# Side-chain substitutions in a minibinder against a PqqD family protein

The site on this PqqD family protein posed a mixed chemical problem. It spanned both strands and helices, with aliphatic and aromatic side chains lying among charged ones, so a binder had to cover nonpolar surface while accommodating the polar groups beside it.

Target sequence: MLAPAEMSADACPQRSEHVQARKVGRDTLVVHLLLKQYHVLNHIAGRIWDLADGTHSGDDIAATIAAEFNADRGAVGDDVANTLQLLTDLRLIELKVAP

Starting design, an 85-residue minibinder: QLLPFAVSTFDLETFLKLFIKEVDDTDDEELKKAVHEAYDIFKSIDDEDEEEFLEQIVDILADIISYFKRHGYDISELLYLLNQQ

Predicted starting complex, target first:
Amino acid sequence: MLAPAEMSADACPQRSEHVQARKVGRDTLVVHLLLKQYHVLNHIAGRIWDLADGTHSGDDIAATIAAEFNADRGAVGDDVANTLQLLTDLRLIELKVAP
Amino acid sequence: QLLPFAVSTFDLETFLKLFIKEVDDTDDEELKKAVHEAYDIFKSIDDEDEEEFLEQIVDILADIISYFKRHGYDISELLYLLNQQ
Repeated sequence: MLAPAEMSADACPQRSEHVQARKVGRDTLVVHLLLKQYHVLNHIAGRIWDLADGTHSGDDIAATIAAEFNADRGAVGDDVANTLQLLTDLRLIELKVAP
Repeated sequence: QLLPFAVSTFDLETFLKLFIKEVDDTDDEELKKAVHEAYDIFKSIDDEDEEEFLEQIVDILADIISYFKRHGYDISELLYLLNQQ
């Protein structure tokens, strides 16, 4: 069980090496090859997924999403954190500590 | 909450069976063939080479979803409704 605070510290979400993804319009189909689980990420979650490349903190991702969707950073921050937690719970991303 | 249905998780067999049922009323033989081929691939997955085979399923699923989106379906809402059954 990961504490939510880890999402806002030095952690940088990174897509799992065991996941394949395909863009389908603005949505993203994601398949966990080891767990054999299938997901569709909506447009915003797909952008969060794109940014989860191990080089952006959760706060960086939230700022980028707020800018891209012309939304208030405070209003979007909780939604991004919750989405990152869900992706972690599903084993679709891992939380890496930046060197 | 701004992100309802950010992630819609589904069981592949249930998903494919429901797509087959949904396309029964169409005259689109191309779509019917694509969905049936995906189901056949799922049922024939070889344990020894499962990862490579699953990558093929990913491409087919993406094609099917793209086809439905071009025809006006909202895939995220469809998956949400299926998960409520």

All structures and binding effects described here were computed, and none was measured. Each candidate was made from the best design up to that point, the baseline, and compared with it. Substitutions always refer to the binder.

## Phe10Tyr

Phe10, in the binder's strand, lay against target Leu29, Tyr38 and His39 and shared a backbone hydrogen bond with Tyr38. With tyrosine there, predicted affinity was far lower, and the candidate was discarded. No reliable pose emerged, leaving no contacts to explain why one added hydroxyl mattered so much.

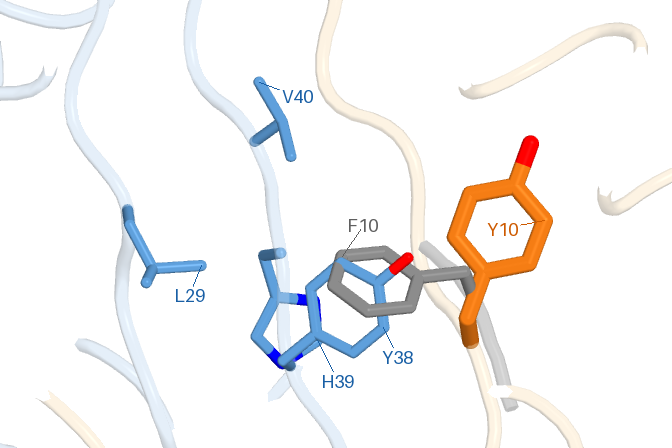
Phe10Tyr near target Leu29, Tyr38, His39 and Val40, with the old side chain gray, the new one orange and target residues blue. Only one of the repeated predictions is pictured each time, with dashes for its possible hydrogen bonds; the discussion ignores those that don't recur across predictions.

## Thr9Tyr

The neighboring strand residue, Thr9, both touched target His39 and hydrogen-bonded to it. Thr9Tyr underperformed in silico and was dropped. Tyrosine still rested on His39, but the hydrogen bond disappeared, probably because its hydroxyl sits much farther from the backbone than threonine's.

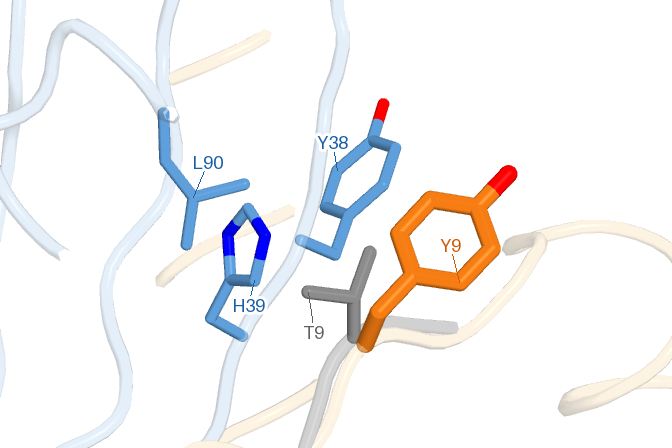
Thr9Tyr with target Tyr38, His39 and Leu90.

## Gln1Asn, Ile45Val and Ile57Phe

Terminal Gln1 only grazed target Asp79, while Ile45 in a loop and Ile57 in helix 3 had no persistent target contact. The combination was expected to enhance affinity and became the baseline.

Asn1 still grazed Asp79, Val45 brushed target Lys36 and Tyr38, and Phe57 brushed Tyr38. Binder Val7 lost its contact with target His39. Such faint new contacts did not explain the gain, and no single substitution could be credited.

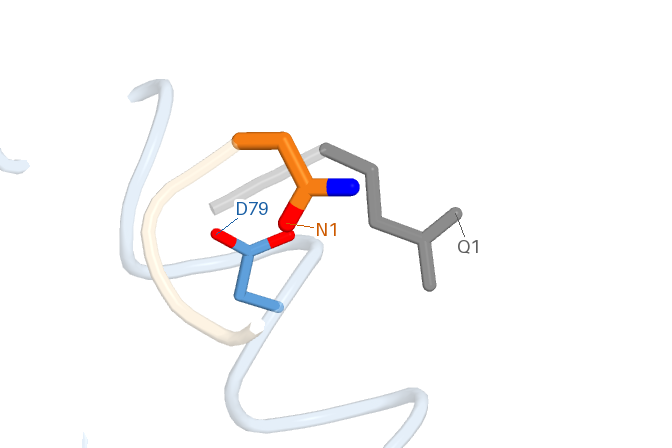
Gln1Asn beside target Asp79.

## Val58Ala and Ile75Pro

Val58 in helix 3 sat against target Gln20, Arg22 and Val31, and Ile75 in helix 4 met target Val40. The pair was predicted to boost binding, and both were carried forward.

The binder settled into a different pose. Ala58 retained Arg22 and Val31, whereas Pro75 made no lasting contact. Binder Leu3 reached target Phe69 and Ala71, and binder Pro4 reached target Ile44, while binder Leu2 and Leu3 gave up contacts with target Asp79. Less bulk may have allowed a better overall fit, although the two effects were not separated.

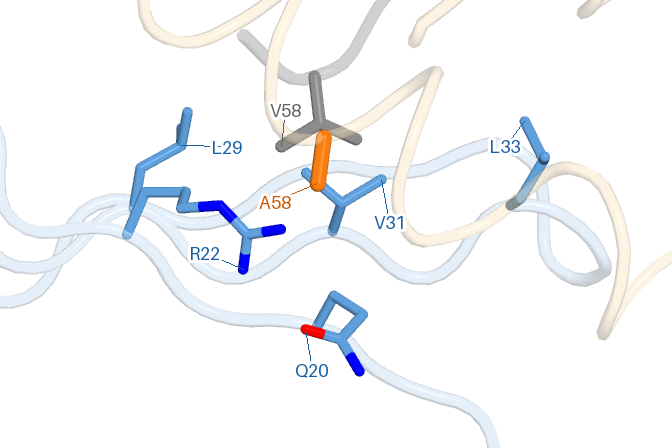
Val58Ala with target Gln20, Arg22, Leu29, Val31 and Leu33.

## Phe10Trp, Leu54Phe and Asp59Pro

Phe10 now contacted target Tyr38 and Val40. In helix 3, Leu54 covered target His18, Val19 and Gln20, and Asp59 formed a salt bridge with target Arg22. This candidate was predicted to be severely harmful and was rejected. It yielded no dependable pose. The larger rings may have crowded the interface, and proline both removes the charge and tends to disrupt helices, but the cause remained unresolved.

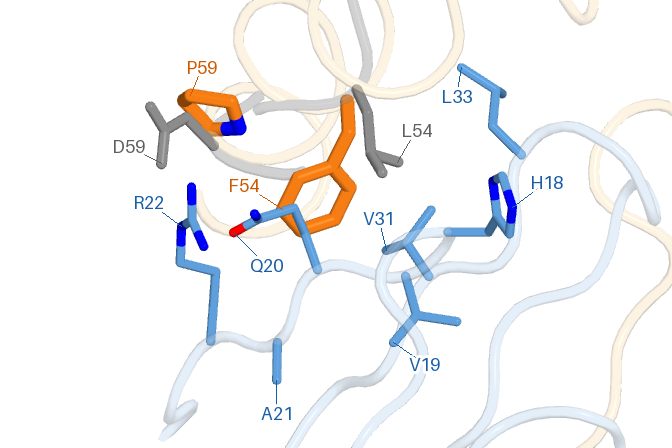
Leu54Phe and Asp59Pro laid onto the earlier design's pose, near target His18, Val19, Gln20 and Arg22.

## Asp59Gln and Leu61Thr

Asp59 paired with target Arg22, and Leu61, in the same helix, lay on target Leu29 and Tyr38. Predicted affinity was lower for this candidate, so the baseline stood.

Gln59 made a neutral hydrogen bond to Arg22, and binder Glu55 took up a salt bridge to that arginine. Thr61 only skimmed target Val31 and Tyr38. Losing either the original charge pair or leucine's nonpolar cover could account for the result.

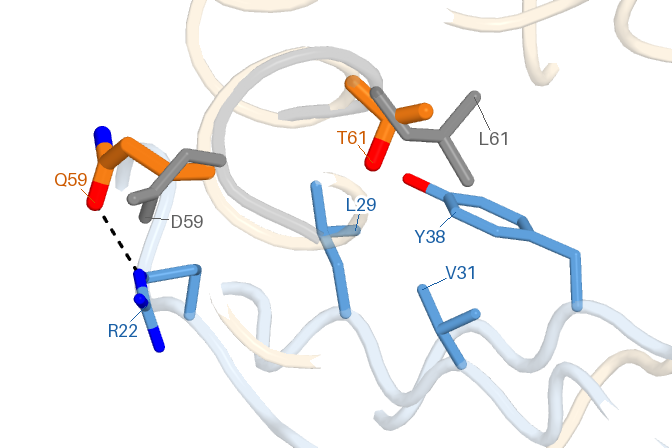
Leu61Thr and Asp59Gln with target Arg22, Leu29, Val31 and Tyr38.

## Phe5Ile

Phe5, in the N-terminal loop, contacted Ile44, Ile48, Asp79 and Val80 on the target's helices. Phe5Ile outperformed the baseline in silico and replaced it.

Isoleucine kept Ile44 and Asp79 and exchanged the other two for target Ala45 and Thr83. Binder Leu3 gained a backbone hydrogen bond to Asp79, although binder Val7 lost target Leu87. The smaller, branched side chain plausibly let the loop sit more comfortably against the helices while remaining hydrophobic.

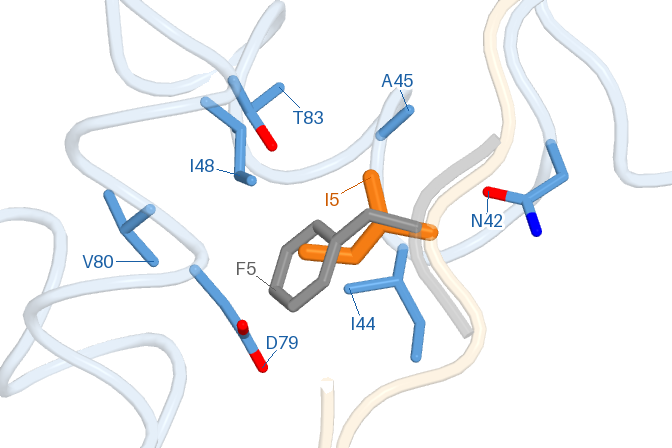
Phe5Ile among target Ile44, Ala45, Ile48, Asp79, Val80 and Thr83.

## Phe10Tyr on the Ile5 baseline

Here Phe10 touched target Tyr38 and Val40, with its backbone bonded to Tyr38. Tyrosine was predicted to be harmless but offered no advantage, so it was not adopted. All those contacts persisted. The contrast with the starting design, where the ring had met target Leu29 and His39, suggested that tolerance of the hydroxyl depended on the surrounding interface.

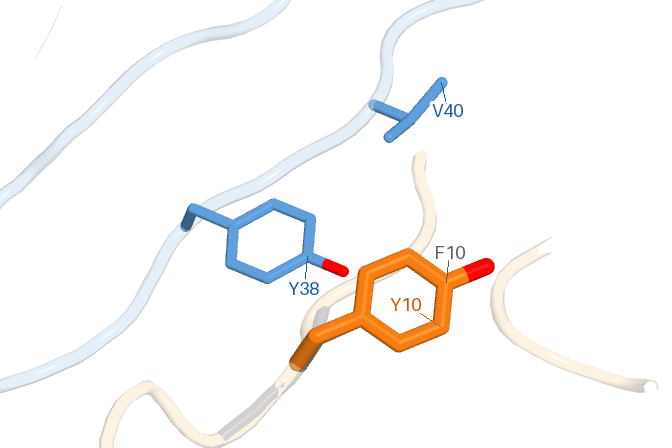
Phe10Tyr with target Tyr38 and Val40.

## Leu3Asn and Lys69Tyr

Leu3 lay against target Ile44 and Val76, with a backbone hydrogen bond to target Asp79. Lys69 in helix 3 touched target Val24 and formed a salt bridge with target Asp27. Together the substitutions were expected to reduce affinity, and neither was kept.

Asn3 barely reached Ile44, and binder Pro4 lost that residue. Tyr69 kept Val24 but offered Asp27 only a hydrogen bond. A polar amide on a nonpolar patch and a missing charge were both plausible causes.

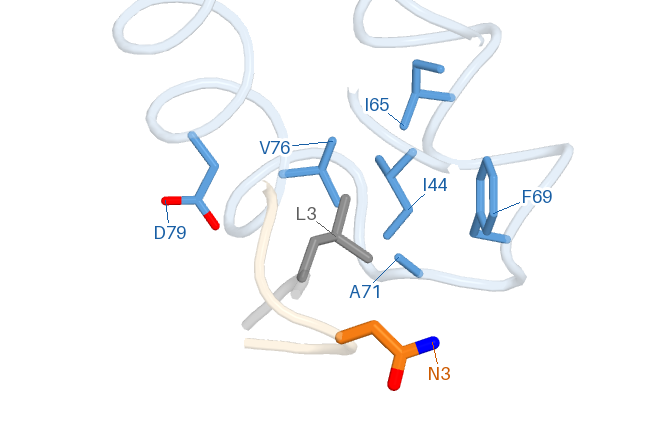
Leu3Asn near target Ile44, Val76 and Asp79.

## Asp47Glu and Phe53Tyr

Loop residue Asp47 made only glancing contact with target Leu34, and Phe53 in helix 3 had no regular target partner. Predicted affinity was essentially unchanged, and the baseline remained. The longer Glu47 reached Leu34 more fully while Tyr53 stayed off the interface, suggesting that this extra contact was worth little.

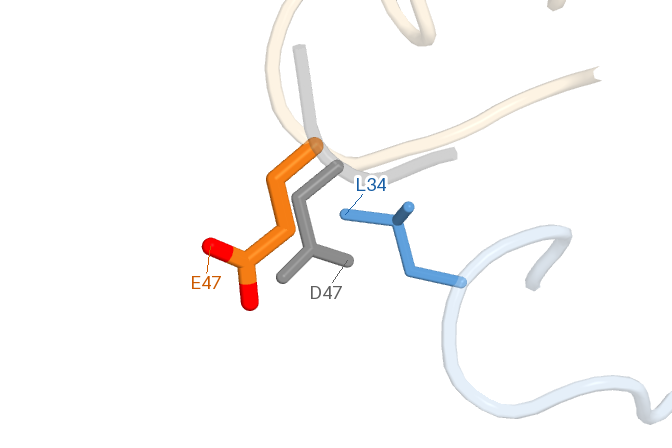
Asp47Glu beside target Leu34.

## Phe10Tyr, Phe42Val and Phe57Leu

Phe10 contacted target Tyr38 and Val40, Phe42 in helix 2 met target Lys36, and Phe57 by now rested on target Val31 and Leu33. The candidate was predicted to diminish binding and was set aside.

Tyr10 lost Val40. Val42 kept Lys36 and added a backbone hydrogen bond to it, and Leu57 kept both partners. Binder Leu61 moved from target Leu29 to Val31, and binder Ile65 lost target Tyr38. Since Tyr10 alone had been tolerated on this baseline, repacking after the removal of two rings was a possible cause.

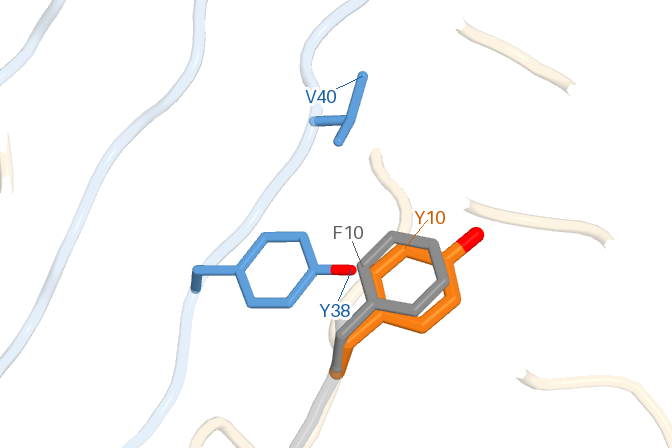
Phe10Tyr, from the candidate with Phe42Val and Phe57Leu, beside target Tyr38 and Val40.

## Leu2Ile, Phe10Tyr and Asp47Gly

Leu2 and Asp47, both in loops, lightly touched target Ala75 and Asp79, and target Leu34, respectively. Phe10 lay on target Tyr38 and Val40. This candidate matched the baseline in silico and was not retained. Ile2 gained firmer contact with Ala75 and a backbone hydrogen bond to Asp79, Tyr10 preserved the ring's contacts, and Gly47 still grazed Leu34. The two loop positions appeared permissive.

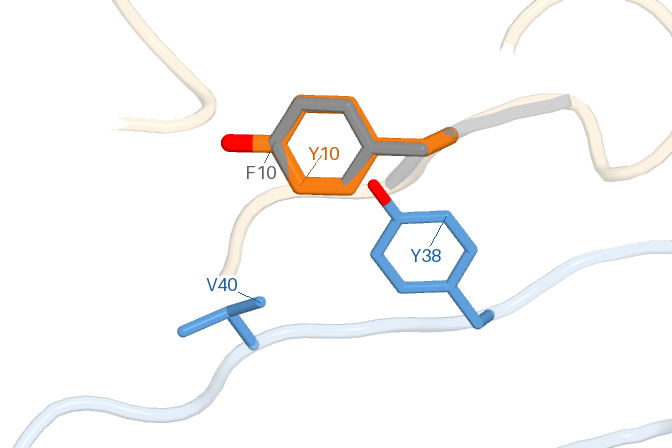
Phe10Tyr, from the candidate with Leu2Ile and Asp47Gly, beside target Tyr38 and Val40.

## Ala6Ser and Glu50Ala

Ala6, just before the strand, touched target Asn42 and hydrogen-bonded to it through the backbone. Glu50 in helix 3 leaned on target Leu34. No clear change in affinity was predicted, and the baseline was kept. Both new residues preserved these contacts, and binder Glu51 gained a hydrogen bond to target His18. The tolerance probably arose because neither original contact required a particular side-chain functional group.

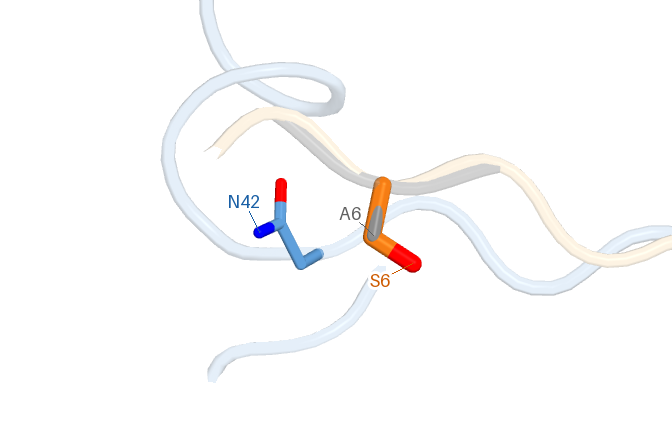
Ala6Ser, from the candidate with Glu50Ala, beside target Asn42.

## Lys69Tyr

Lys69, the partner of target Val24 and Asp27, was next changed alone. The substitution was predicted to be harmful and was rejected. Tyr69 lay on target Val24 and Gly25 with no bond to Asp27, and binder Ile65 shifted from target Tyr38 to Val24. Both Tyr69 candidates lacked the salt bridge, suggesting that aromatic contact could not replace the positive charge.

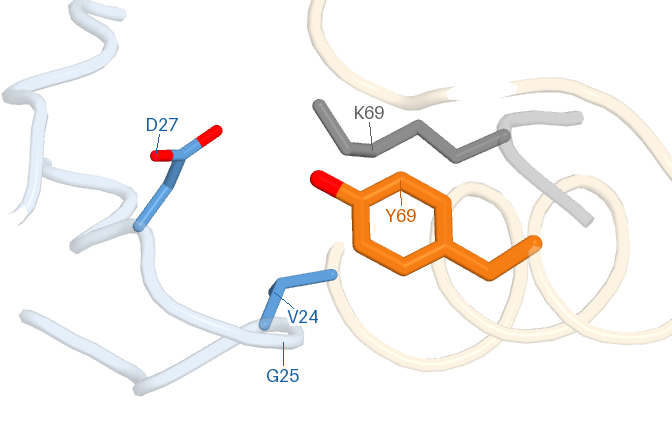
Lys69Tyr with target Val24, Gly25 and Asp27.

## Thr9Ala

Thr9 touched target Gln37 and His39 and hydrogen-bonded to the histidine. Alanine was expected to reduce affinity sharply, so threonine stayed.

The pose moved, leaving Ala9 only brushing target Lys36 and Tyr38. Binder Pro4 and Ile5 lost target Ile44, and binder Leu3 lost target Val76. A new salt bridge from binder Glu50 to Lys36 did not compensate. Together with Thr9Tyr, this suggested that a short hydroxyl-bearing side chain helped hold the strand in place.

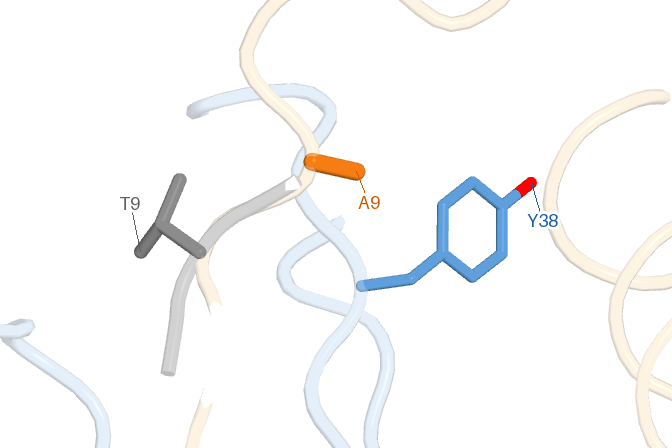
Thr9Ala near target Tyr38, with the old binder laid onto the new pose.

## Ala6Ser and Ser76Val

Ala6 was bonded through its backbone to target Asn42, while Ser76 in helix 4 had no sustained target contact. The candidate underperformed in silico and was dropped. Ser6 kept the Asn42 interactions and Val76 stayed away from the target, so the contacts offered no explanation. The earlier tolerance of Ser6 pointed tentatively to an indirect effect of Val76.

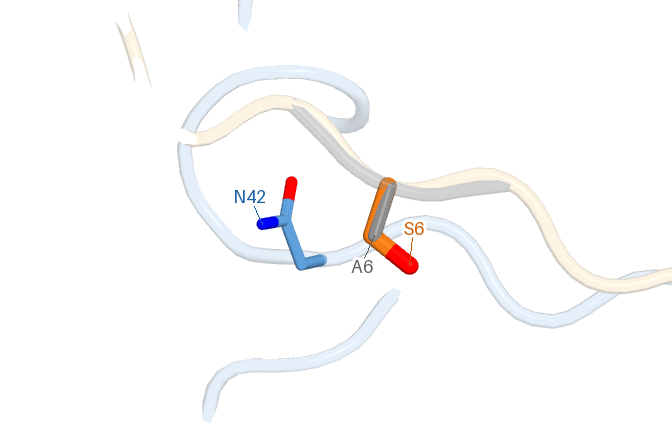
Ala6Ser, from the candidate with Ser76Val, beside target Asn42.

## Ser8Lys and Phe10Tyr

In the strand, Ser8 shared a backbone hydrogen bond with target Val40, and Phe10 contacted both Val40 and target Tyr38. The pair left predicted affinity about the same and was not carried forward. All these interactions survived, consistent with position 8 working through its main chain.

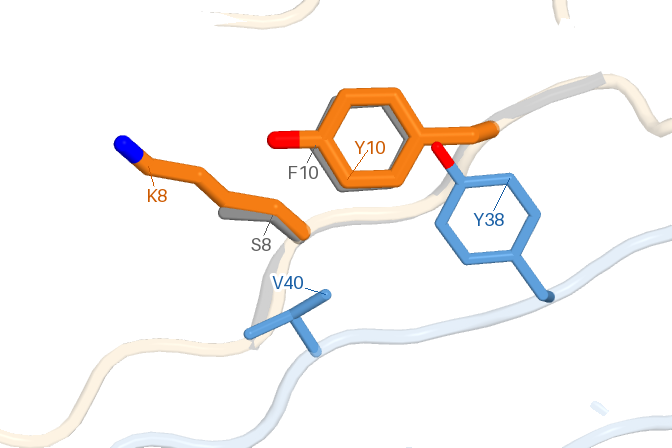
Phe10Tyr and Ser8Lys with target Tyr38 and Val40.

## Ile65Leu

Binder Ile65 in helix 3 rested on target Leu29 and Tyr38. Leucine was predicted to be neutral, and isoleucine was retained. Leu65 kept Leu29 and traded Tyr38 for target Val24, apparently an even exchange of nonpolar contacts.

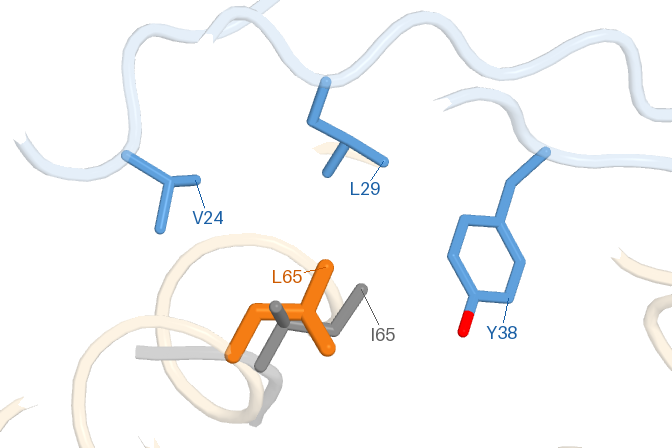
Ile65Leu with target Val24, Leu29 and Tyr38.

## Final design and preferences of the site

The best design carried Gln1Asn, Phe5Ile, Ile45Val, Ile57Phe, Val58Ala and Ile75Pro. Its interface was modelled with confidence, and its predicted affinity was far higher than that of the starting design.

Final sequence: NLLPIAVSTFDLETFLKLFIKEVDDTDDEELKKAVHEAYDIFKSVDDEDEEEFLEQFADILADIISYFKRHGYDPSELLYLLNQQ

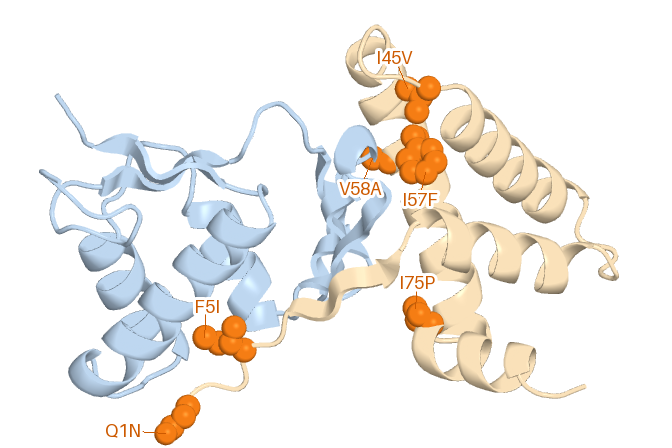
The final complex, with the target pale blue, the binder pale orange and side chains that differ from the start as orange spheres.

The predictions favored three cooperating binder segments. In the N-terminal loop, nonpolar Leu3 and Ile5 covered the target helices around Ile44, and Phe5Ile was the only gain traced to one substitution. Binder positions 6, 8, 10 and 12 then formed backbone hydrogen bonds with target Asn42, Val40, Tyr38 and Lys36. Along this stretch, threonine was preferred at position 9 for target His39, and phenylalanine was the safer ring at position 10.

Helix 3 supplied nonpolar side chains at positions 54, 57, 61 and 65 against the target's strands, with a small alanine at 58. Binder Asp59 and Lys69 complemented target Arg22 and Asp27. Positions 2, 8, 47, 50 and 53 appeared tolerant of the changes tried.

The predictions argued most directly against losing the Thr9 hydrogen bond or the Lys69 salt bridge. Less certainly, because these changes came in combinations, they disfavored polar residues at positions 3 and 61, removal of the Asp59 charge, larger rings at 10 and 54, and loss of the rings at 42 and 57.